Tuning an antibody Fv against a UrcA family protein

The starting design is an antibody Fv modelled against a UrcA family protein from Rhizobiales bacterium UBA3134.

Target sequence: MLVMCLPSVALADREKADMCAVSLQADAKRIYEEVVPSVAASTNIKRIARRQAKLLARAGKIDSANAVASTLQARTCLRLARPGR

Starting design: VH: DVQLQESGPSLVKPSQTLSLTCSVTGDSISRYAWSWIRKFPGNRLEYMGYVNYEGETYYNPSLKSRISITRDTSKNQYYLDLNSVTTEDTATYYCANGRLDYWGQGTLVTVSA VL: DIVLTQSPATLSVTPGNSVSLSCRASQSVRKYLHWYQQKSHESPRLLIKYANELESGIPSRFSGSGSGTDFTLSINSVETEDFGMYFCQQDKDDPYTFGGGTKLEIK

Every effect reported here rests on a prediction model's interface score, so structures and outcomes alike are computed, not measured. Numbering runs sequentially along each chain. Binder residues always carry VH or VL, and unprefixed residues belong to the target.

VL lies along a helical stretch of the target, forming salt bridges from VL E53 to K29, VL D91 to target R30, and VL R30 to E33. VH covers the helical residues A57 to A59 and the loop that follows. There VH N52, VH Y53, VH E54 and VH E56 gather around R58, while VH R99 reaches both D27 and D63. Each mutant is compared with the parent sequence, the best design up to that point.

1. Q: What does VH N52Q do in CDR-H2? A: Predicted affinity falls sharply. The asparagine rests against R58 and hydrogen-bonds to its backbone. Glutamine's extra methylene may carry the amide too far, but the mutant cannot be placed reliably on the target, so its contacts are unknown.

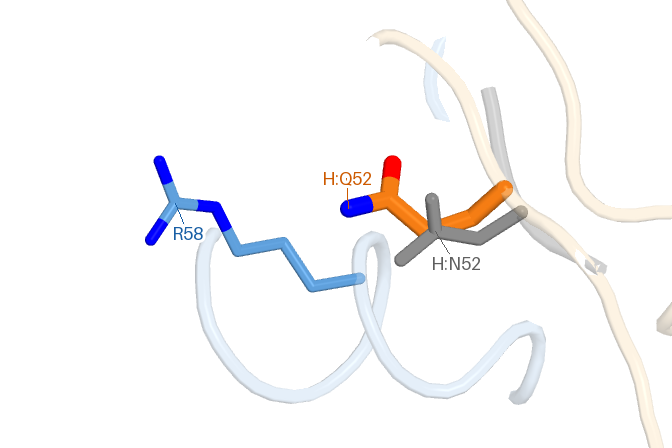
VH N52Q beside R58, with the old side chain gray, the new one orange and the target blue. Dashes in these pictures mark polar contacts in a single prediction; a bond that most other predictions lack is treated as absent in the text.

2. Q: How does VL K31S fare in CDR-L1? A: Predicted affinity is essentially unchanged, and the parent sequence stays. Lysine only grazes E33, whereas serine hydrogen-bonds to it. The new bond may be worth little more than the bonds to water it replaces.

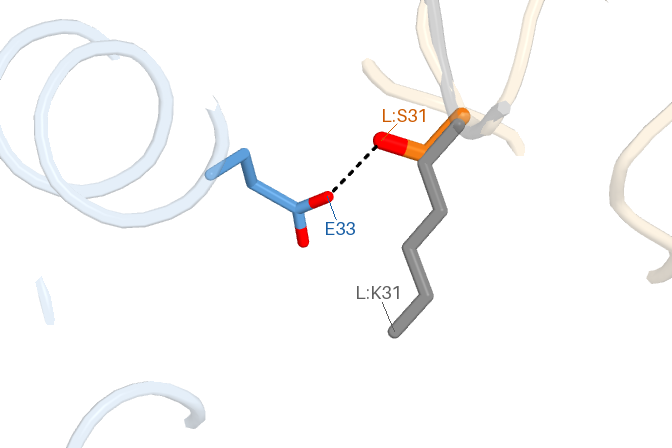
VL K31S and the target's E33.

3. Q: What follows when VL Y32F removes a hydroxyl from CDR-L1? A: Predicted affinity rises, and this mutant becomes the parent sequence. Tyrosine lies against target R30 and E33 and hydrogen-bonds to the side chain and backbone of E34. Phenylalanine gives up those bonds and packs against all three residues, suggesting that the ring is what this helical surface rewards.

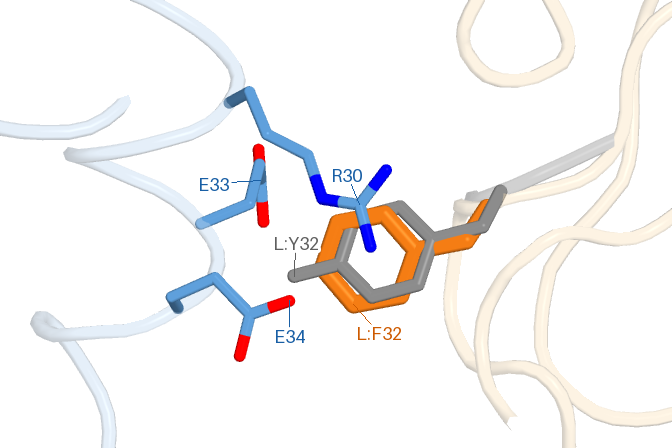
VL Y32F with target R30, E33 and E34.

4. Q: What is the effect of VH R99T in CDR-H3? A: The calculation disfavors it. Threonine keeps the backbone hydrogen bond with G60 and the contact with K61, but loses I62 and the salt bridges to D27 and D63. Those acids probably call for a long, positive side chain. Elsewhere, VL R30 gains a salt bridge to E33 but approaches the like-charged R14.

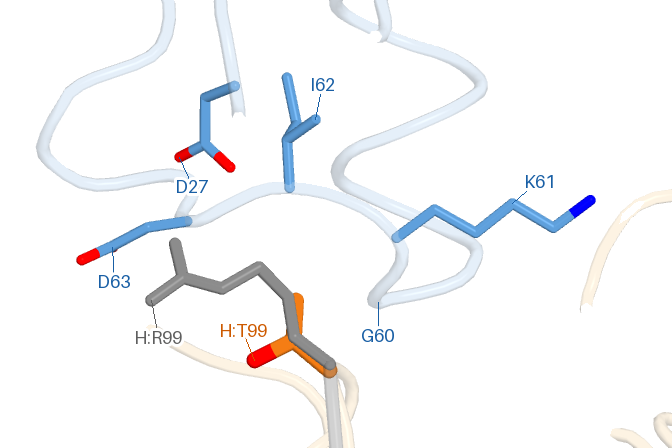
VH R99T among D27, G60, K61, I62 and D63.

5. Q: What if VL R30F places a ring in CDR-L1? A: Predicted affinity is lower. Both side chains touch P37, but phenylalanine cannot make arginine's hydrogen bond to the E33 backbone. VL K49 and VL Y50 also lose contact with A26, and VH R99 with I62, so the ring may disturb how the wider interface sits.

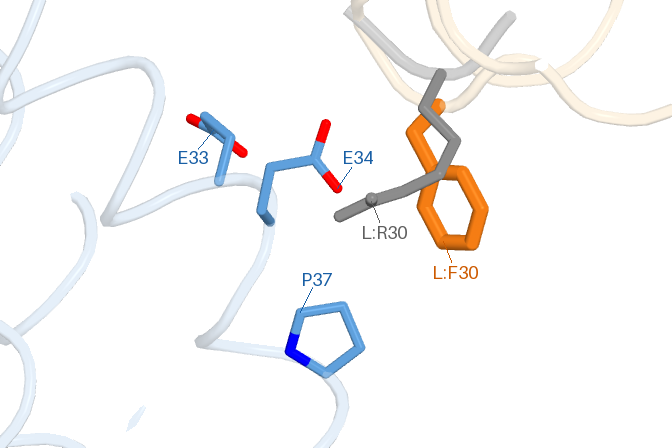
VL R30F near E33, E34 and P37.

6. Q: How does VH E54D/VL F32Y/VL Y96D compare? A: It is far inferior by the score. The mutations shorten an acid paired with R58, restore the CDR-L1 hydroxyl, and put an acid in place of a CDR-L3 ring that contacts K61 and the A59 backbone. No dependable binding arrangement emerges, and the loss cannot be divided among the three.

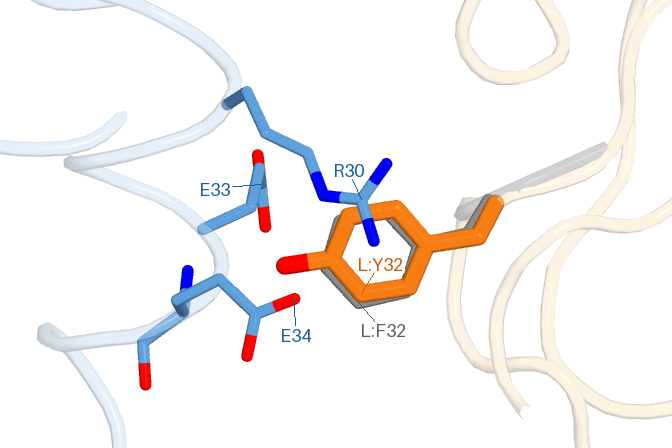
VL F32Y, overlaid on the parent's pose, with target R30, E33 and E34.

7. Q: What comes of VH Y50K/VH Y53Q/VH R99I, across CDR-H2 and CDR-H3? A: Predicted affinity decreases greatly. VH K50 hydrogen-bonds to the A59 backbone, and VH Q53 to S64 and the A57 backbone. However, VH I99 retains only the K61 contact, VH E54 loses its salt bridge to R58, and VL Y96 loses its bond to A59. The lost charge pairs plausibly outweigh the new bonds, though no single mutation is isolated.

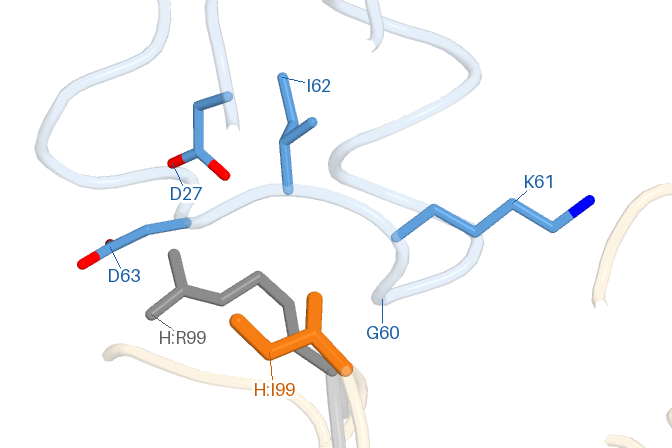
VH R99I with D27 and the loop from G60 to D63.

8. Q: What happens with VH E56P in CDR-H2? A: Predicted affinity falls. A salt bridge to R58 gives way to a glancing contact, and VH Y53 comes away from A57, R58 and S64. Proline restricts the backbone, so it may reshape the loop as well as removing a charge. A new contact between VL K31 and E33 does not compensate.

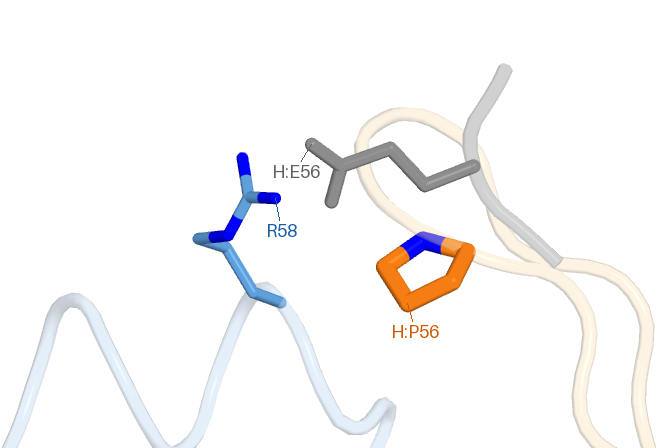
VH E56P next to R58.

9. Q: Where does VH Y53H/VH R99K/VL Y96L stand? A: It is superior by the score, and all three mutations enter the parent sequence. Histidine preserves the packing against A57, R58 and S64, while lysine preserves both salt bridges and the loop contacts of arginine. Leucine drops the bond to the A59 backbone and only brushes K61, which gains a salt bridge to VL D94. That pair may contribute, but the credit belongs to the whole set.

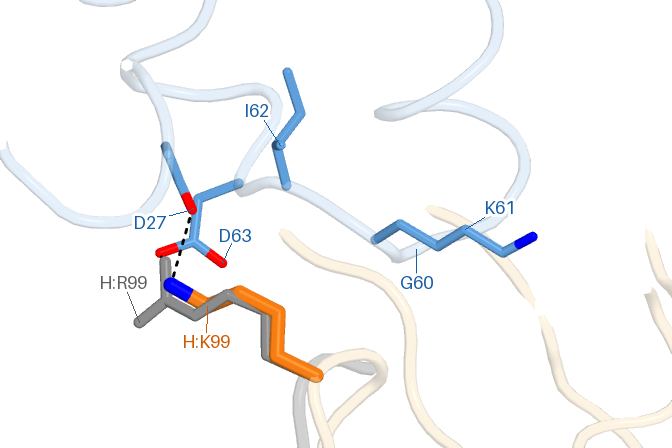
VH R99K among D27, G60, K61, I62 and D63.

10. Q: What does VH Y32L/VH A33V/VL F32L do in CDR-H1 and CDR-L1? A: Predicted affinity is much lower. VH L32 lacks the tyrosine's contact with D63, VL L32 no longer reaches E34, and VH V33 presses on A59 and G60 where alanine only skimmed G60. The Fv shifts, losing contacts from VH R31 to S64, VH N52 to R58, and VH H53 to A57. Either the missing rings or the bulkier valine could be responsible.

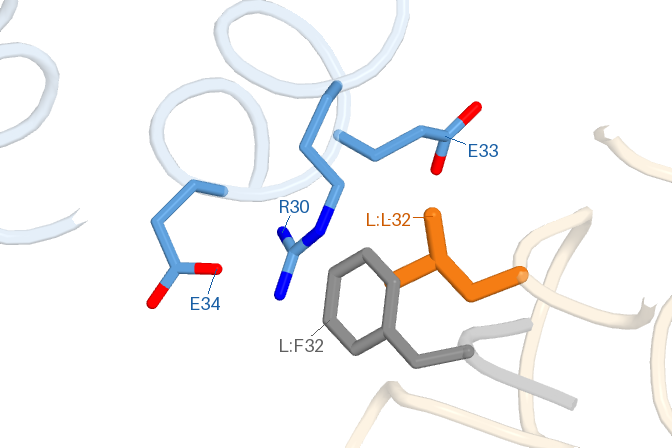
VL F32L with target R30, E33 and E34.

11. Q: What results from VH E54F in CDR-H2? A: The score is about level, so the mutation is not kept. The salt bridge to R58 becomes ring packing against the same residue, and the VL K92 backbone gains a hydrogen bond to K61. Aromatic rings often pair well with arginine, which may make this an even trade.

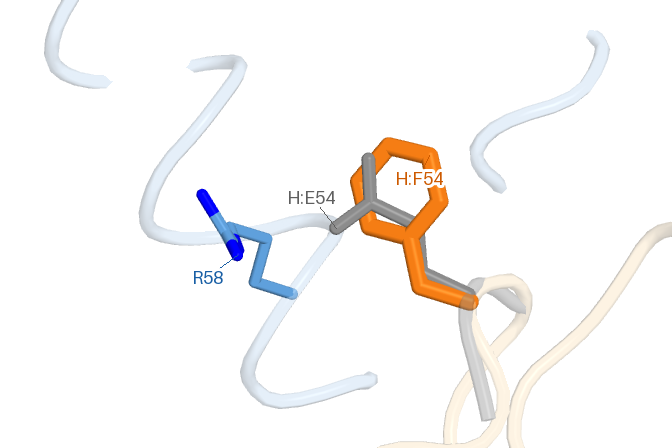
VH E54F beside R58.

12. Q: How does VH Y32R/VL F32Q/VL K92D fare? A: It is strongly disfavored by the calculation. VH R32 forms a salt bridge with D63, but VH K99 loses its own. VL Q32 touches target R30 without covering E33 or E34. VL D92, replacing a lysine at the fringe of the interface, brings a negative charge close to E34, although VL R30 gains a salt bridge there. Competition, lost packing and repulsion may all contribute.

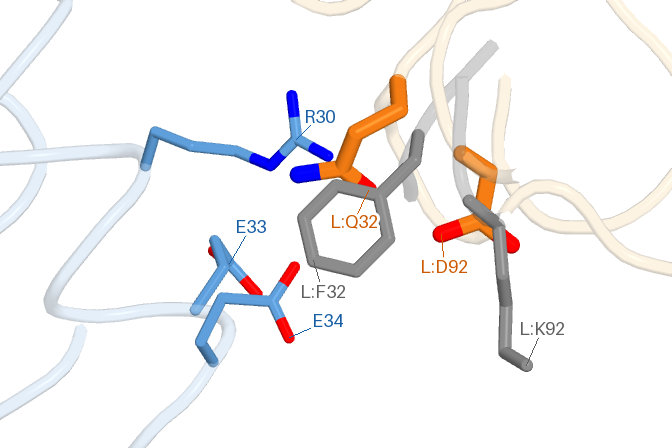
VL F32Q/VL K92D with target R30, E33 and E34.

13. Q: What is the effect of VH Y50I in CDR-H2? A: Predicted affinity holds roughly steady, and the parent sequence stands. Tyrosine lies against A59 and hydrogen-bonds to the R58 backbone, whereas isoleucine makes only faint contact with A59 and G60. The tyrosine's contacts therefore seem to contribute little.

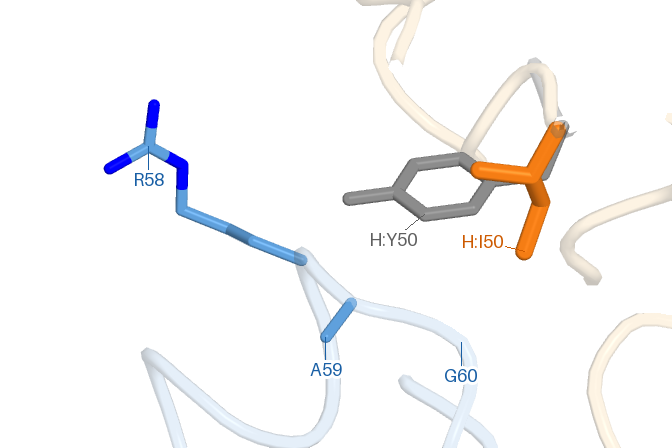
VH Y50I near R58, A59 and G60.

14. Q: What if VL E53D shortens an acid in CDR-L2? A: Predicted affinity increases, and the mutation joins the parent sequence. Aspartate keeps the salt bridge to K29 and also packs against that lysine. With one fewer rotatable bond, it may make a snugger pair at a smaller cost in flexibility.

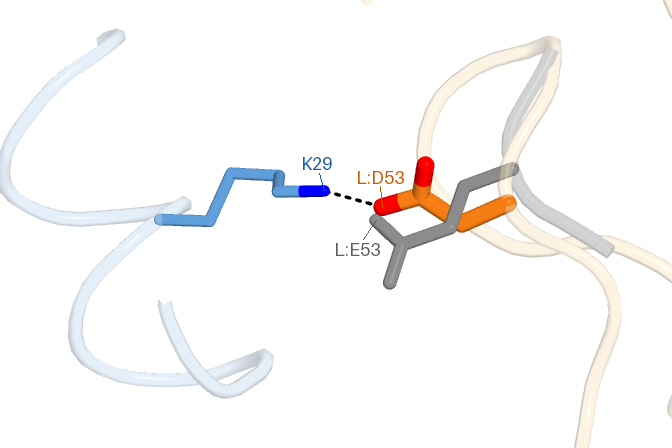
VL E53D and the target's K29.

15. Q: How does VH Y50Q/VL R30K/VL Y50F compare? A: The calculation finds little difference, and the set is not carried forward. VH Q50 exchanges packing against A59 for a hydrogen bond to its backbone. VL K30 loses the bond to E33 and finds no lasting partner, while VL F50 adds K29 to its contacts with A26 and target R30. The effects may each be small, or they may cancel.

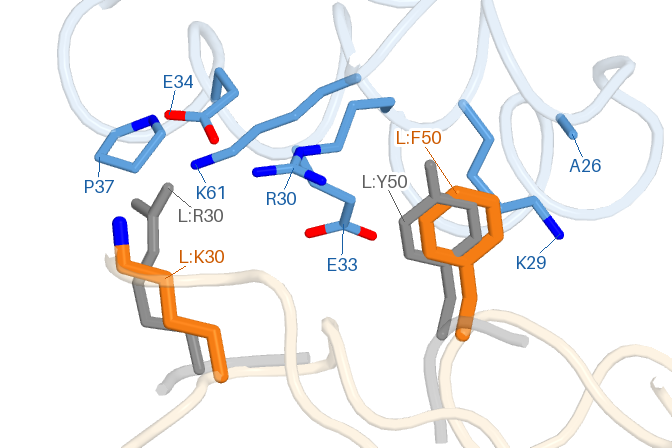
VL Y50F/VL R30K with target residues including A26, K29, R30 and E33.

16. Q: What comes of VH Y50F/VL R30G/VL D94R? A: Predicted affinity falls steeply. In the parent, these positions contact A59, the E33 backbone and K61, respectively. Reversing the charge opposite K61 could turn a salt bridge into repulsion, but the mutant's placement is too uncertain to show this, and the other two mutations may share the blame.

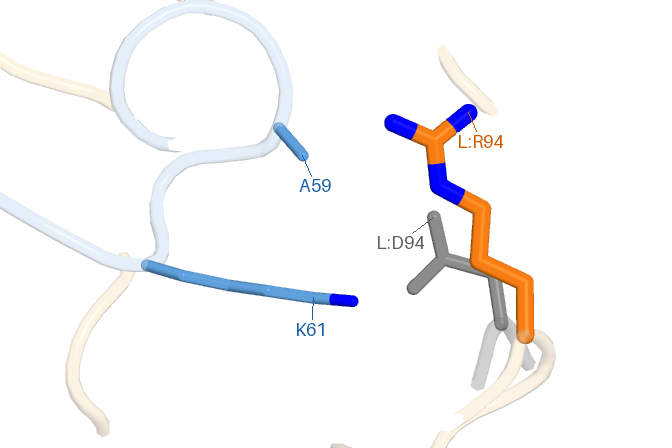
VL D94R, overlaid on the parent's pose, with A59 and K61.

17. Q: What does VH E54F do now that the parent sequence carries VL D53? A: Predicted affinity again scarcely moves, and glutamate stays. Ring packing once more replaces the salt bridge to R58, supporting the idea that this position accepts either chemistry.

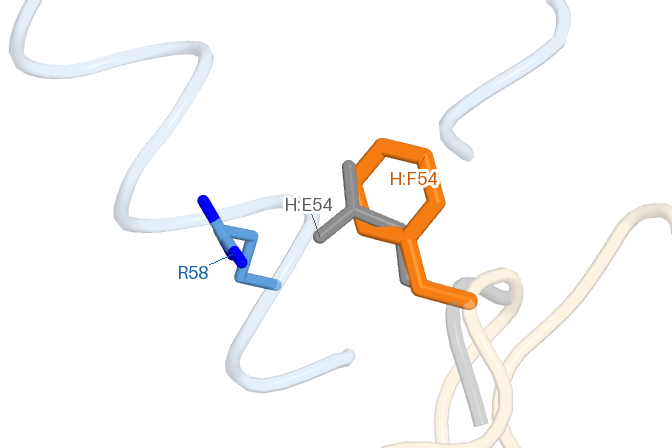
VH E54F with the target's R58.

18. Q: What happens with VL D91W in CDR-L3? A: The mutant is inferior by the score. Tryptophan keeps a backbone hydrogen bond to target R30 and lies against G60 and K61, but forfeits the salt bridge to target R30 and the backbone bond to K61. VL D94 also loses its salt bridge to K61. This basic patch appears to prefer a small acid to a large ring.

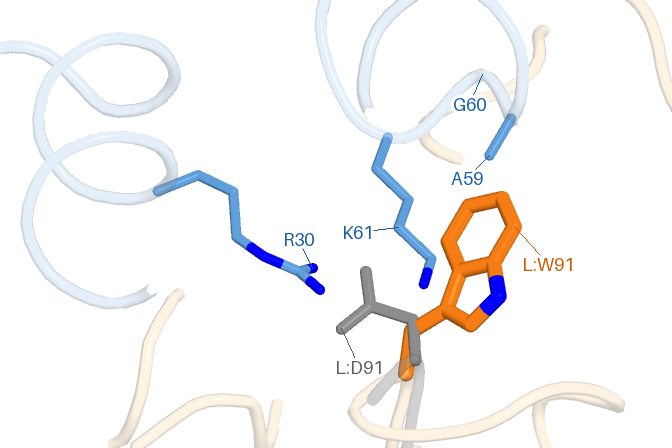
VL D91W among target R30, A59, G60 and K61.

The best design overall is mutant 14, which carries VH Y53H/VH R99K/VL Y32F/VL E53D/VL Y96L. Its predicted affinity is far higher than that of the starting design, and its interface is modelled with confidence.

Final design: VH: DVQLQESGPSLVKPSQTLSLTCSVTGDSISRYAWSWIRKFPGNRLEYMGYVNHEGETYYNPSLKSRISITRDTSKNQYYLDLNSVTTEDTATYYCANGKLDYWGQGTLVTVSA VL: DIVLTQSPATLSVTPGNSVSLSCRASQSVRKFLHWYQQKSHESPRLLIKYANDLESGIPSRFSGSGSGTDFTLSINSVETEDFGMYFCQQDKDDPLTFGGGTKLEIK

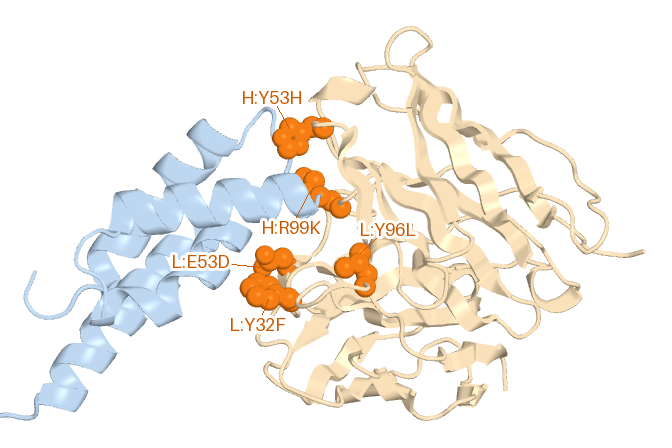
The whole final complex, with the target pale blue, the binder pale orange and side chains that differ from the start as orange spheres.

Against this target, the predictions favor matching its charges one by one. VH position 99 suits a long, positive side chain that reaches both D27 and D63, lysine in the final design. Aspartates at VL 53, VL 91 and VL 94 meet the target's K29, R30 and K61, respectively. Around R58, the favored arrangement has asparagine at VH 52, a ring at VH 53 and glutamate at VH 56. On the helical surface formed by target R30, E33 and E34, phenylalanine at VL 32 is preferred to tyrosine.

The calculation allows some freedom at VH 50 and VL 31, and accepts either glutamate or phenylalanine at VH 54. It disfavors a longer amide at VH 52, proline at VH 56, a short neutral residue at VH 99, phenylalanine at VL 30 and tryptophan at VL 91. On the weaker evidence of combined mutations, it also argues against removing the rings at VH 32 and VL 32, or placing like charges beside E34 or K61.